# Fitting a helical minibinder to ribosomal protein bS16

The surface that this binder covered on small ribosomal subunit protein bS16 was a mix of strands, loops and a helical face. Lysines and arginines dotted it, with tyrosines, prolines and small side chains lying between them.

The target sequence: MLKIRLSRVGAKKKPKYRIVVADEQTKRDGKFLEVVGHYNPLIEPAEIKVVKERYNHWLSTGAQPTKSVINLFKRYEKVSRASR

The starting design, a minibinder of 68 residues: SRIMDEYYAEFFVYVPIMPSSRAEAMAIVDKYMERGRKAKSDEEIERIMEKGLDELNELFKKYLEENQ

The two are predicted to dock like this:
Amino acid sequence: MLKIRLSRVGAKKKPKYRIVVADEQTKRDGKFLEVVGHYNPLIEPAEIKVVKERYNHWLSTGAQPTKSVINLFKRYEKVSRASR
Amino acid sequence: SRIMDEYYAEFFVYVPIMPSSRAEAMAIVDKYMERGRKAKSDEEIERIMEKGLDELNELFKKYLEENQ
């Protein structure tokens, strides 16, 4: 089953993430099929970028976003609005 | 674990937006990450991480009240 999930790329106290399409059974450091976005929480303002065409394509193939991908988008929007 | 890495991303929604409470926010993150490392199942990890998010959200609400 393909998942759309967060893949950490930053140092331990300097997290950065890619949003990737990968097989559910792939190990933490295993290969993924495509990077469809990134999340950098430590820049101002914090940045989530999604390549919407690629994200929507993989959704249409049946790839499932993880709970954390869904919640990241929701929390980011909520926190950004409250901080204004 | 992969689950914990993804939750760490969610935790870090809160940390940079509370600069005057960064130390308190990071203490919450460290506490729940340590507890998650000791958990014995994915279900226990998720329960622990969700509690960490609840605490960070409550800290954020308090931060907004004090800084508005």

The binder's first helix made most of the contacts, reaching from the target's strand residues R5, Y17 and Y39 to its helical residues S68, R75 and V79. The third helix lay beside the target's K67, R75, V79 and A82.

Every structure here was predicted, and every binding outcome was inferred from those models without any measurement. Each step made one or two swaps in the template, meaning the best design up to that point.

## Step 1: Y7Q + F12I

The predicted effect of Y7Q + F12I was strongly negative. In the binder's first helix, F12 had rested against the target's P15, P41 and L42, while Y7 only grazed K67 and S68. The variant could not be placed reliably. Losing the ring at position 12 may have hurt, but the two swaps were not separated.

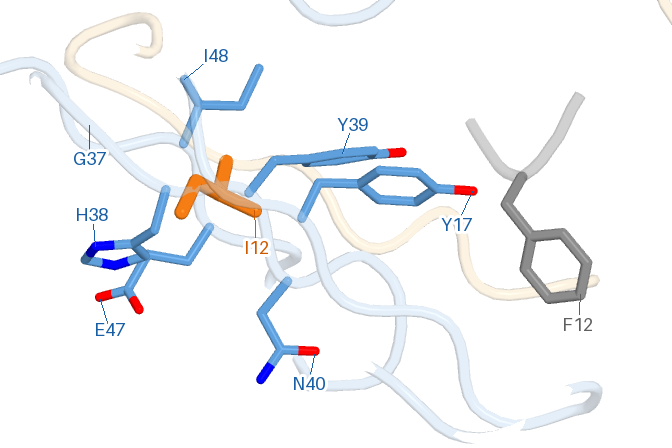
F12I overlaid on the template's pose near target Y17, Y39 and N40, with the old side chain gray, the new one orange and target residues blue. The close-ups each come from a single predicted structure, whose polar contacts are dashed; a bond that most other predictions lack is treated as absent in the text.

## Step 2: E6Q + F60Y

E6Q + F60Y scored below the template. Binder E6 had hydrogen-bonded to the target's T66 and the backbone of L6, and F60, in the third helix, had covered target V79 and A82. One swap removed a charge and the other added a hydroxyl, but with the new pose uncertain, neither could be singled out.

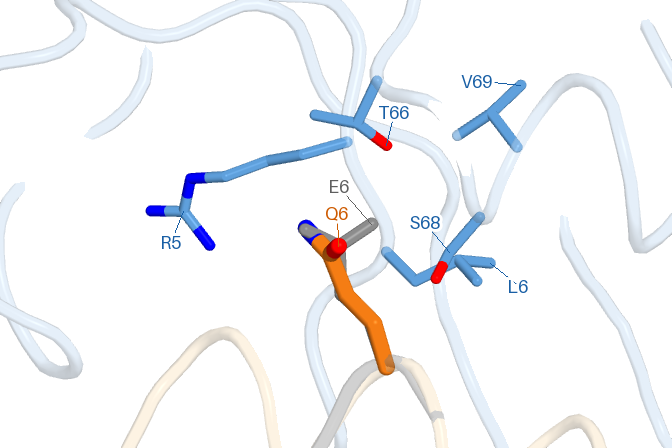
E6Q overlaid on the template's pose, beside target R5, L6, T66 and S68.

## Step 3: F12V + L53A

With F12V + L53A, predicted binding was much weaker. Both swaps shortened hydrophobic side chains: F12 had met the target's loop prolines, and L53, in the third helix, had leaned on target R75. No dependable pose emerged, perhaps because the smaller residues left gaps.

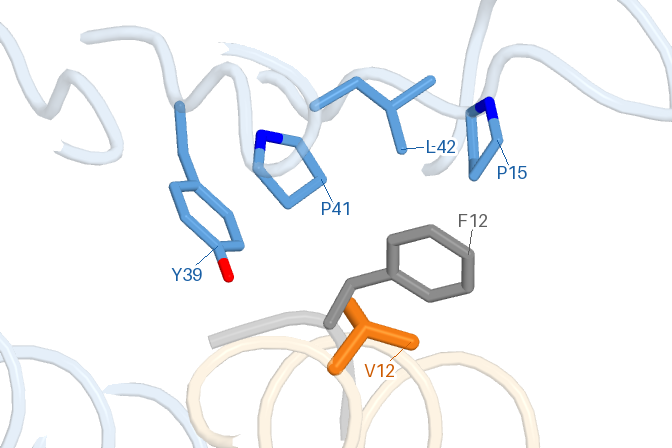
F12V with target P15, Y39, P41 and L42.

## Step 4: F12M + E46D

F12M + E46D scored above the template and replaced it. M12 kept the contact with target P41 but gave up those with P15, L42 and Y39. In the third helix, E46 had lacked a steady partner, whereas D46 just brushed target K67. Elsewhere, binder D5 settled against target R8, and binder Y7 gained a hydrogen bond to K67. A flexible methionine may have let the helix shift, though either swap could have been responsible.

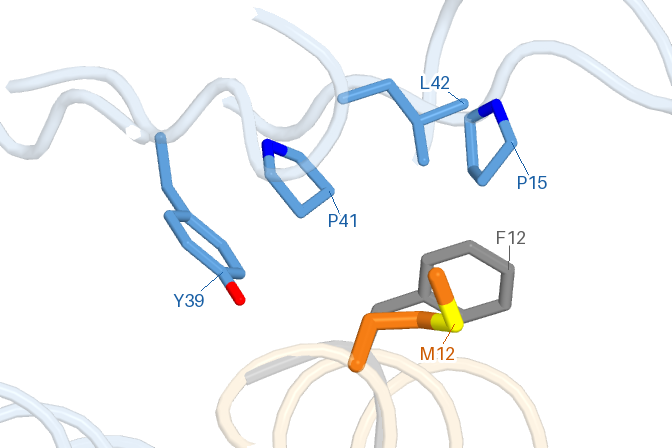
F12M with target P15, Y39, P41 and L42.

## Step 5: D46N + L53F

D46N + L53F was computed to be highly unfavorable. The pair removed a negative charge near target K67 and put a bulky ring where leucine had touched target R75. Weaker attraction and crowding were both plausible causes, but the variant's placement was too doubtful to tell.

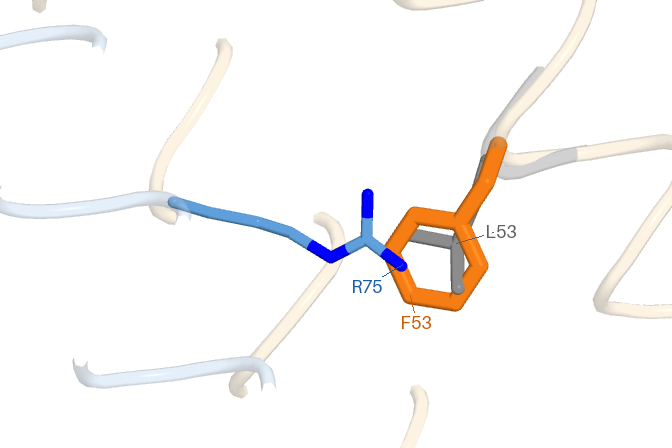
L53F superimposed on the template's pose, next to target R75.

## Step 6: Y8K + L53Q

Y8K + L53Q was far inferior by the score. Y8, in the binder's first helix, had lain against target P15, and L53 against target R75. The replacements had no clear contacts to inspect. Both were more polar, and the lysine brought positive charge toward an already basic surface, which may have added to the cost.

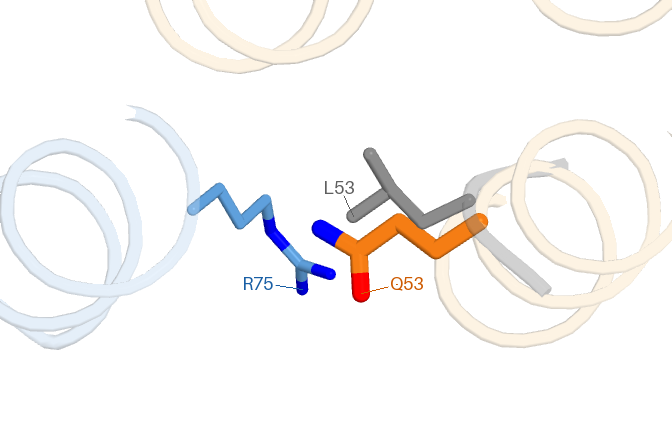
L53Q superimposed on the template's pose, next to target R75.

## Step 7: E10D

The single swap E10D made predicted binding much weaker. From the first helix, E10 had formed both a hydrogen bond to target S68 and a salt bridge with target R75. Aspartate kept the charge but was one carbon shorter, and the pose became uncertain. Charge alone was evidently insufficient, probably because spanning both partners required glutamate's reach.

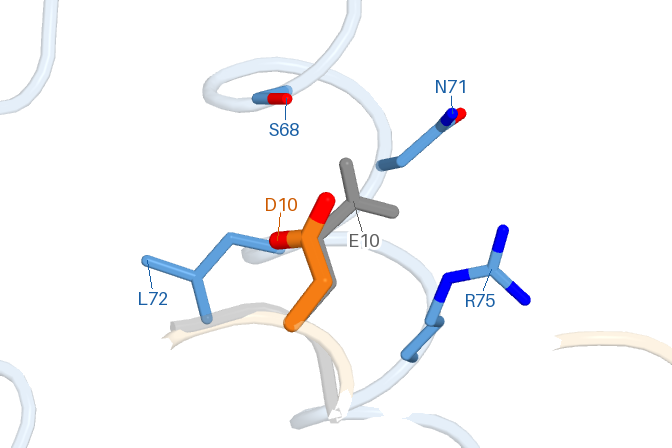
E10D overlaid on the template's pose, among target S68, N71, L72 and R75.

## Step 8: E6L + L64F

E6L + L64F scored far below the template. Leucine could not supply the side-chain hydrogen bond that E6 had made to target T66. Late in the third helix, phenylalanine added bulk where L64 had met target A82. Either change might explain why the complex could no longer be modelled with confidence.

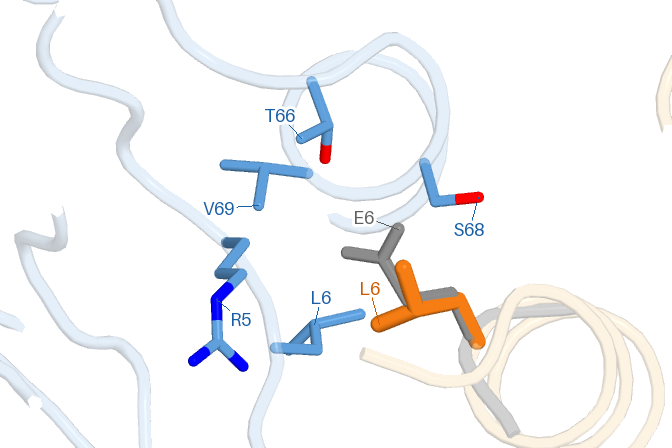
E6L laid onto the template's pose, near target R5, L6, T66 and S68.

## Step 9: E10Q + V13M

For E10Q + V13M, the predicted effect was large and negative. Glutamine preserved the length of E10 but lacked the charge for its salt bridge with target R75. Methionine lengthened the compact binder V13, which had nestled against target R75 and V79. No trustworthy pose was available to distinguish these effects.

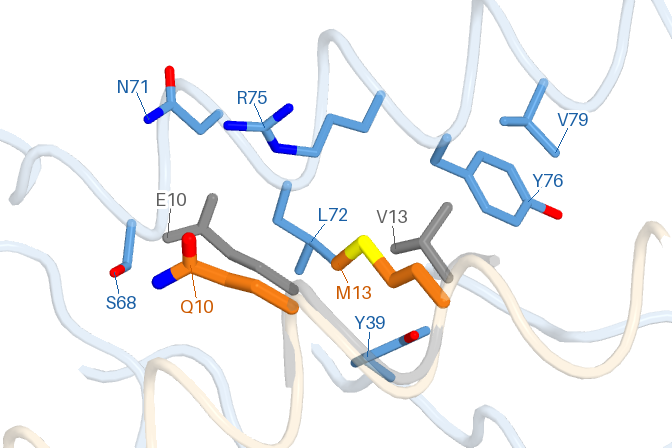
E10Q and V13M laid onto the template's pose, with target Y39, S68, R75 and V79.

## Step 10: E6L + E10T

Predicted binding was far weaker after E6L + E10T. The two glutamates, a helical turn apart, had hydrogen-bonded to target T66 and S68, and E10 had also paired with R75. Removing both acids plausibly dismantled this polar network, although the variant's own contacts remained unresolved.

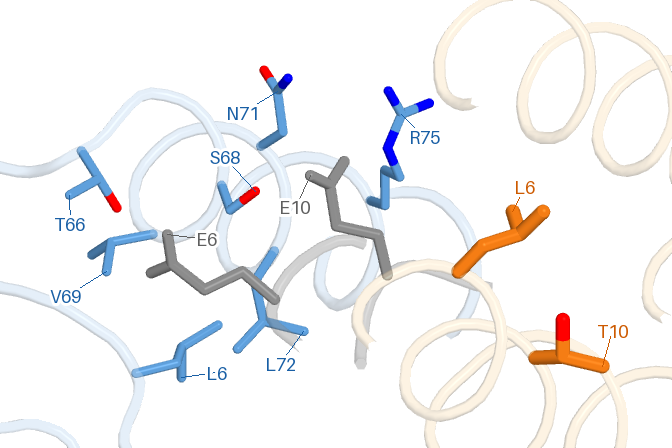
E6L and E10T overlaid on the template's pose, with target L6, T66, S68 and R75.

## Step 11: F60Y

On its own, F60Y was computed to be strongly unfavorable. F60 had sat against the nonpolar side chains of target V79 and A82. Tyrosine added only a hydroxyl, yet the binder lost its well-defined placement, suggesting that this patch offered the group too little room or no hydrogen-bond partner. The same swap may have contributed to the smaller drop in step 2, on the earlier template.

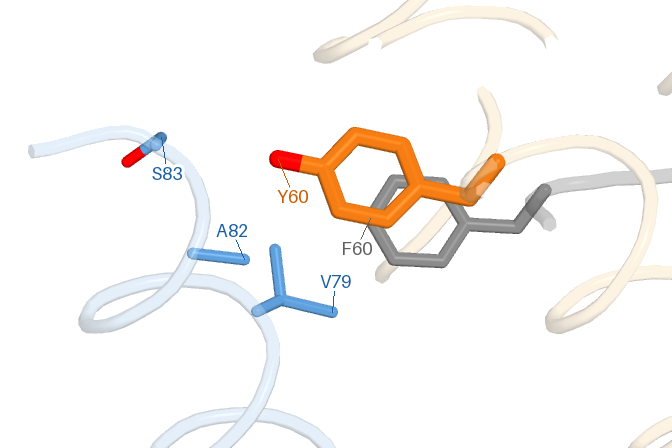
F60Y beside target V79, A82 and S83.

## Step 12: E10L + L64I

By the score, E10L + L64I was greatly inferior. Leucine could reproduce neither of E10's polar links to target S68 and R75, while isoleucine moved the branch point of the side chain facing target A82. The predicted pose was unreliable. Step 7 made position 10 the likelier cause, but L64I was never tested alone.

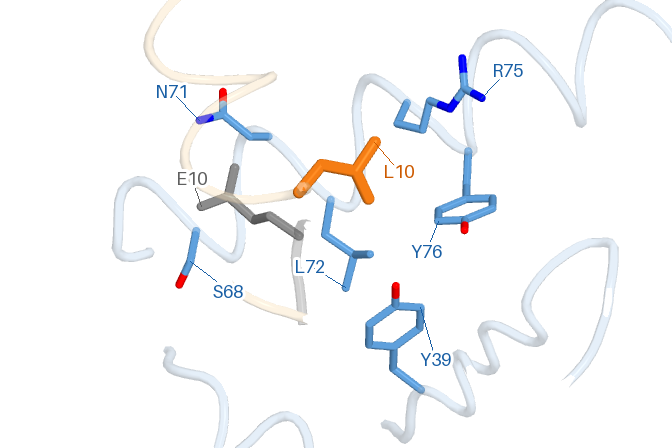
E10L among target Y39, S68, L72 and R75.

## Step 13: E10N

E10N had a strongly negative predicted effect. Asparagine was both shorter than glutamate and neutral, so it presumably served target S68 and R75 poorly despite being able to form hydrogen bonds. As with aspartate, no convincing bound arrangement appeared.

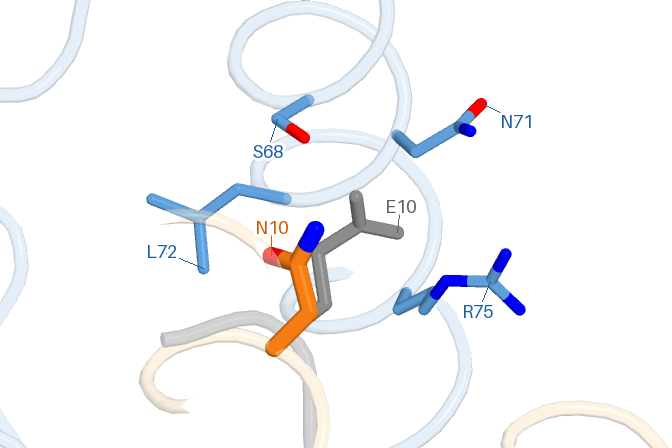
E10N superimposed on the template's pose, among target S68, N71, L72 and R75.

## Step 14: V13K

V13K scored far below the template. The valine had tucked against target R75 and V79, with its backbone hydrogen-bonded to target Y39. Lysine left the pose in doubt, probably because it forced a long, positive side chain into a largely hydrophobic site beside an arginine.

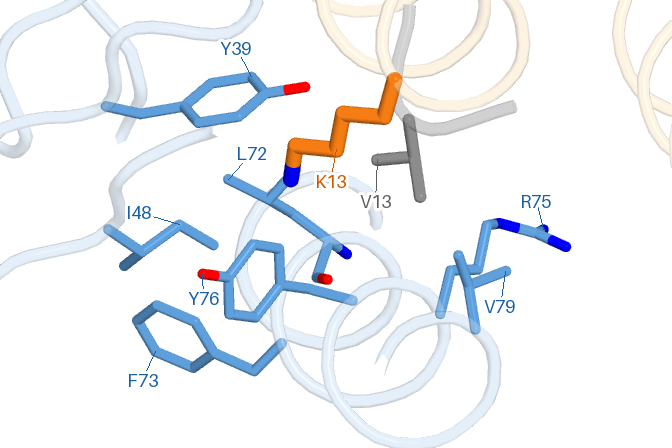
V13K overlaid on the template's pose, with target Y39, L72, R75, Y76 and V79.

## Step 15: R2D + I17A

With R2D + I17A, predicted binding was much stronger, and both swaps entered the template. At the start of the first helix, R2 had held its positive charge close to target R5. D2 instead lay against target R28. At the helix's other end, I17 had pressed on target V79, while A17 only skimmed V79 and S83. Relief of charge repulsion was the most natural explanation, though the alanine's share was unknown.

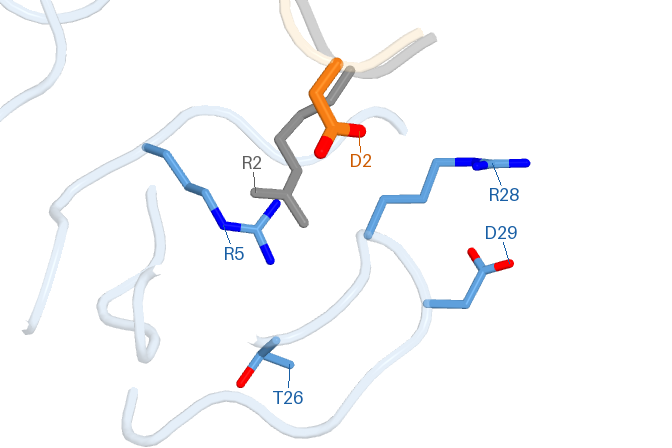
R2D with target R5, T26, R28 and D29.

## Step 16: P16D

P16D was computed to be very unfavorable. Binder P16, late in the first helix, had rested on the target's loop residue E44. Aspartate would have placed one acid beside another while also removing proline's backbone constraint. Either could have mattered, and the modelled complex was too uncertain to decide.

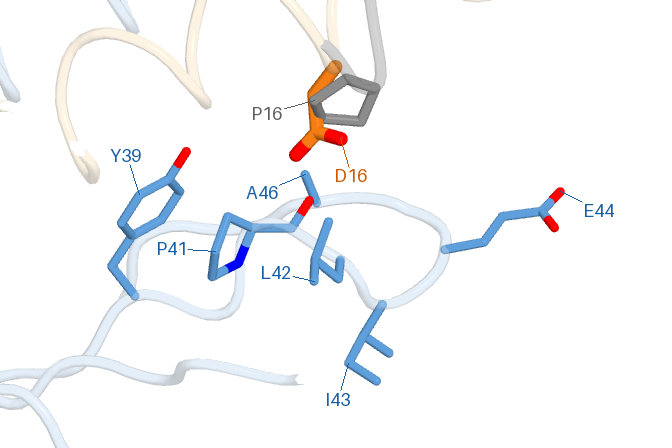
P16D near target P41, L42, I43 and E44.

## Step 17: A9I

A9I left predicted binding far weaker. The binder's small A9 had fitted against target Y17 and Y39, with its backbone hydrogen-bonded to both. The isoleucine variant found no settled position, most likely because its branched side chain prevented such a close approach.

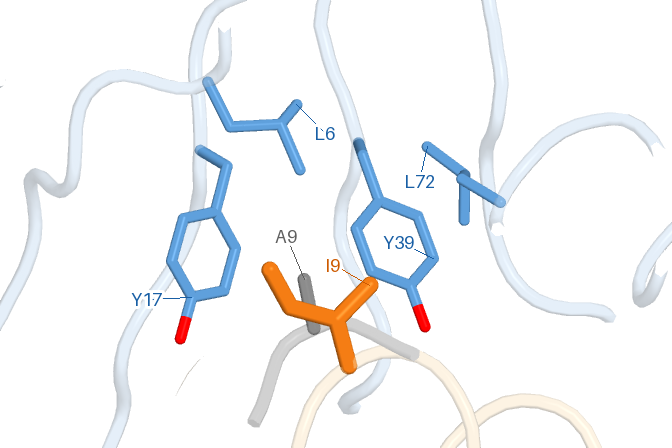
A9I with target L6, Y17, Y39 and L72.

## Step 18: N57E

The predicted effect of N57E was positive, and the variant became the template. N57, in the third helix, had made no lasting contact, whereas the longer, negative E57 formed a salt bridge with target K78. That gain apparently outweighed losses at binder D5, which gave up a salt bridge with target R8 and a backbone hydrogen bond to target Y17.

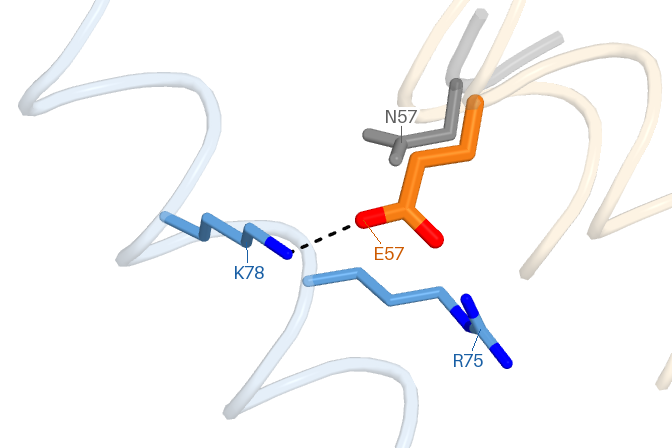
N57E beside target R75 and K78.

## Step 19: V13I + E57Q

V13I + E57Q scored about level with the template, which was retained. I13 kept valine's contacts and extended its packing to target Y39, L72 and Y76. Q57 lost the salt bridge with target K78 and made only glancing contact with R75. Better packing may have offset the lost charge pair, or both swaps may have mattered little.

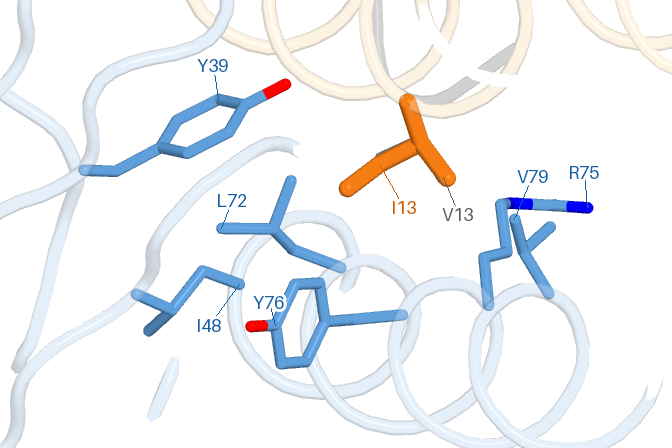
V13I among target Y39, L72, R75, Y76 and V79.

## The resulting design

The best design came from step 18 and carried R2D + F12M + I17A + E46D + N57E. It scored far above the start, and its interface was predicted with confidence.

Its sequence: SDIMDEYYAEFMVYVPAMPSSRAEAMAIVDKYMERGRKAKSDEEIDRIMEKGLDELEELFKKYLEENQ

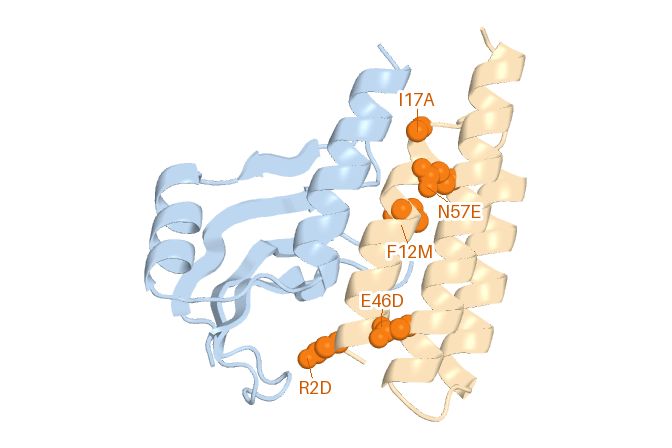
The whole final complex, with the target pale blue, the binder pale orange and side chains that differ from the start shown as orange spheres.

## What bS16 wanted from a binder

The predictions favored acidic side chains facing the target's basic ones. In the final model, binder D2 paired with target R5, E10 with R75, D46 and E50 with K67, and E57 with K78. Position 10 appeared to need both the length and the charge of glutamate. Binder E6 added hydrogen bonds to target L6 and T66, although it was only ever changed alongside another residue.

They also favored closely fitted nonpolar contacts: a small alanine at binder position 9 against target Y17 and Y39, valine or possibly isoleucine at 13, and phenylalanine at 60 over target V79 and A82. Binder Y8, M12, L53 and L64 supplied further packing, with less certain preferences because their swaps came in pairs.

The changes to avoid, by these predictions, were bulk at position 9, a shorter or neutral residue at 10, a positive charge at 13, a hydroxyl on the ring at 60, and probably a positive charge at 2. Even on this basic target, added acid was favored only where it faced a suitable partner: glutamate at 57 met a lysine, while position 16, beside target E44, was better left as proline.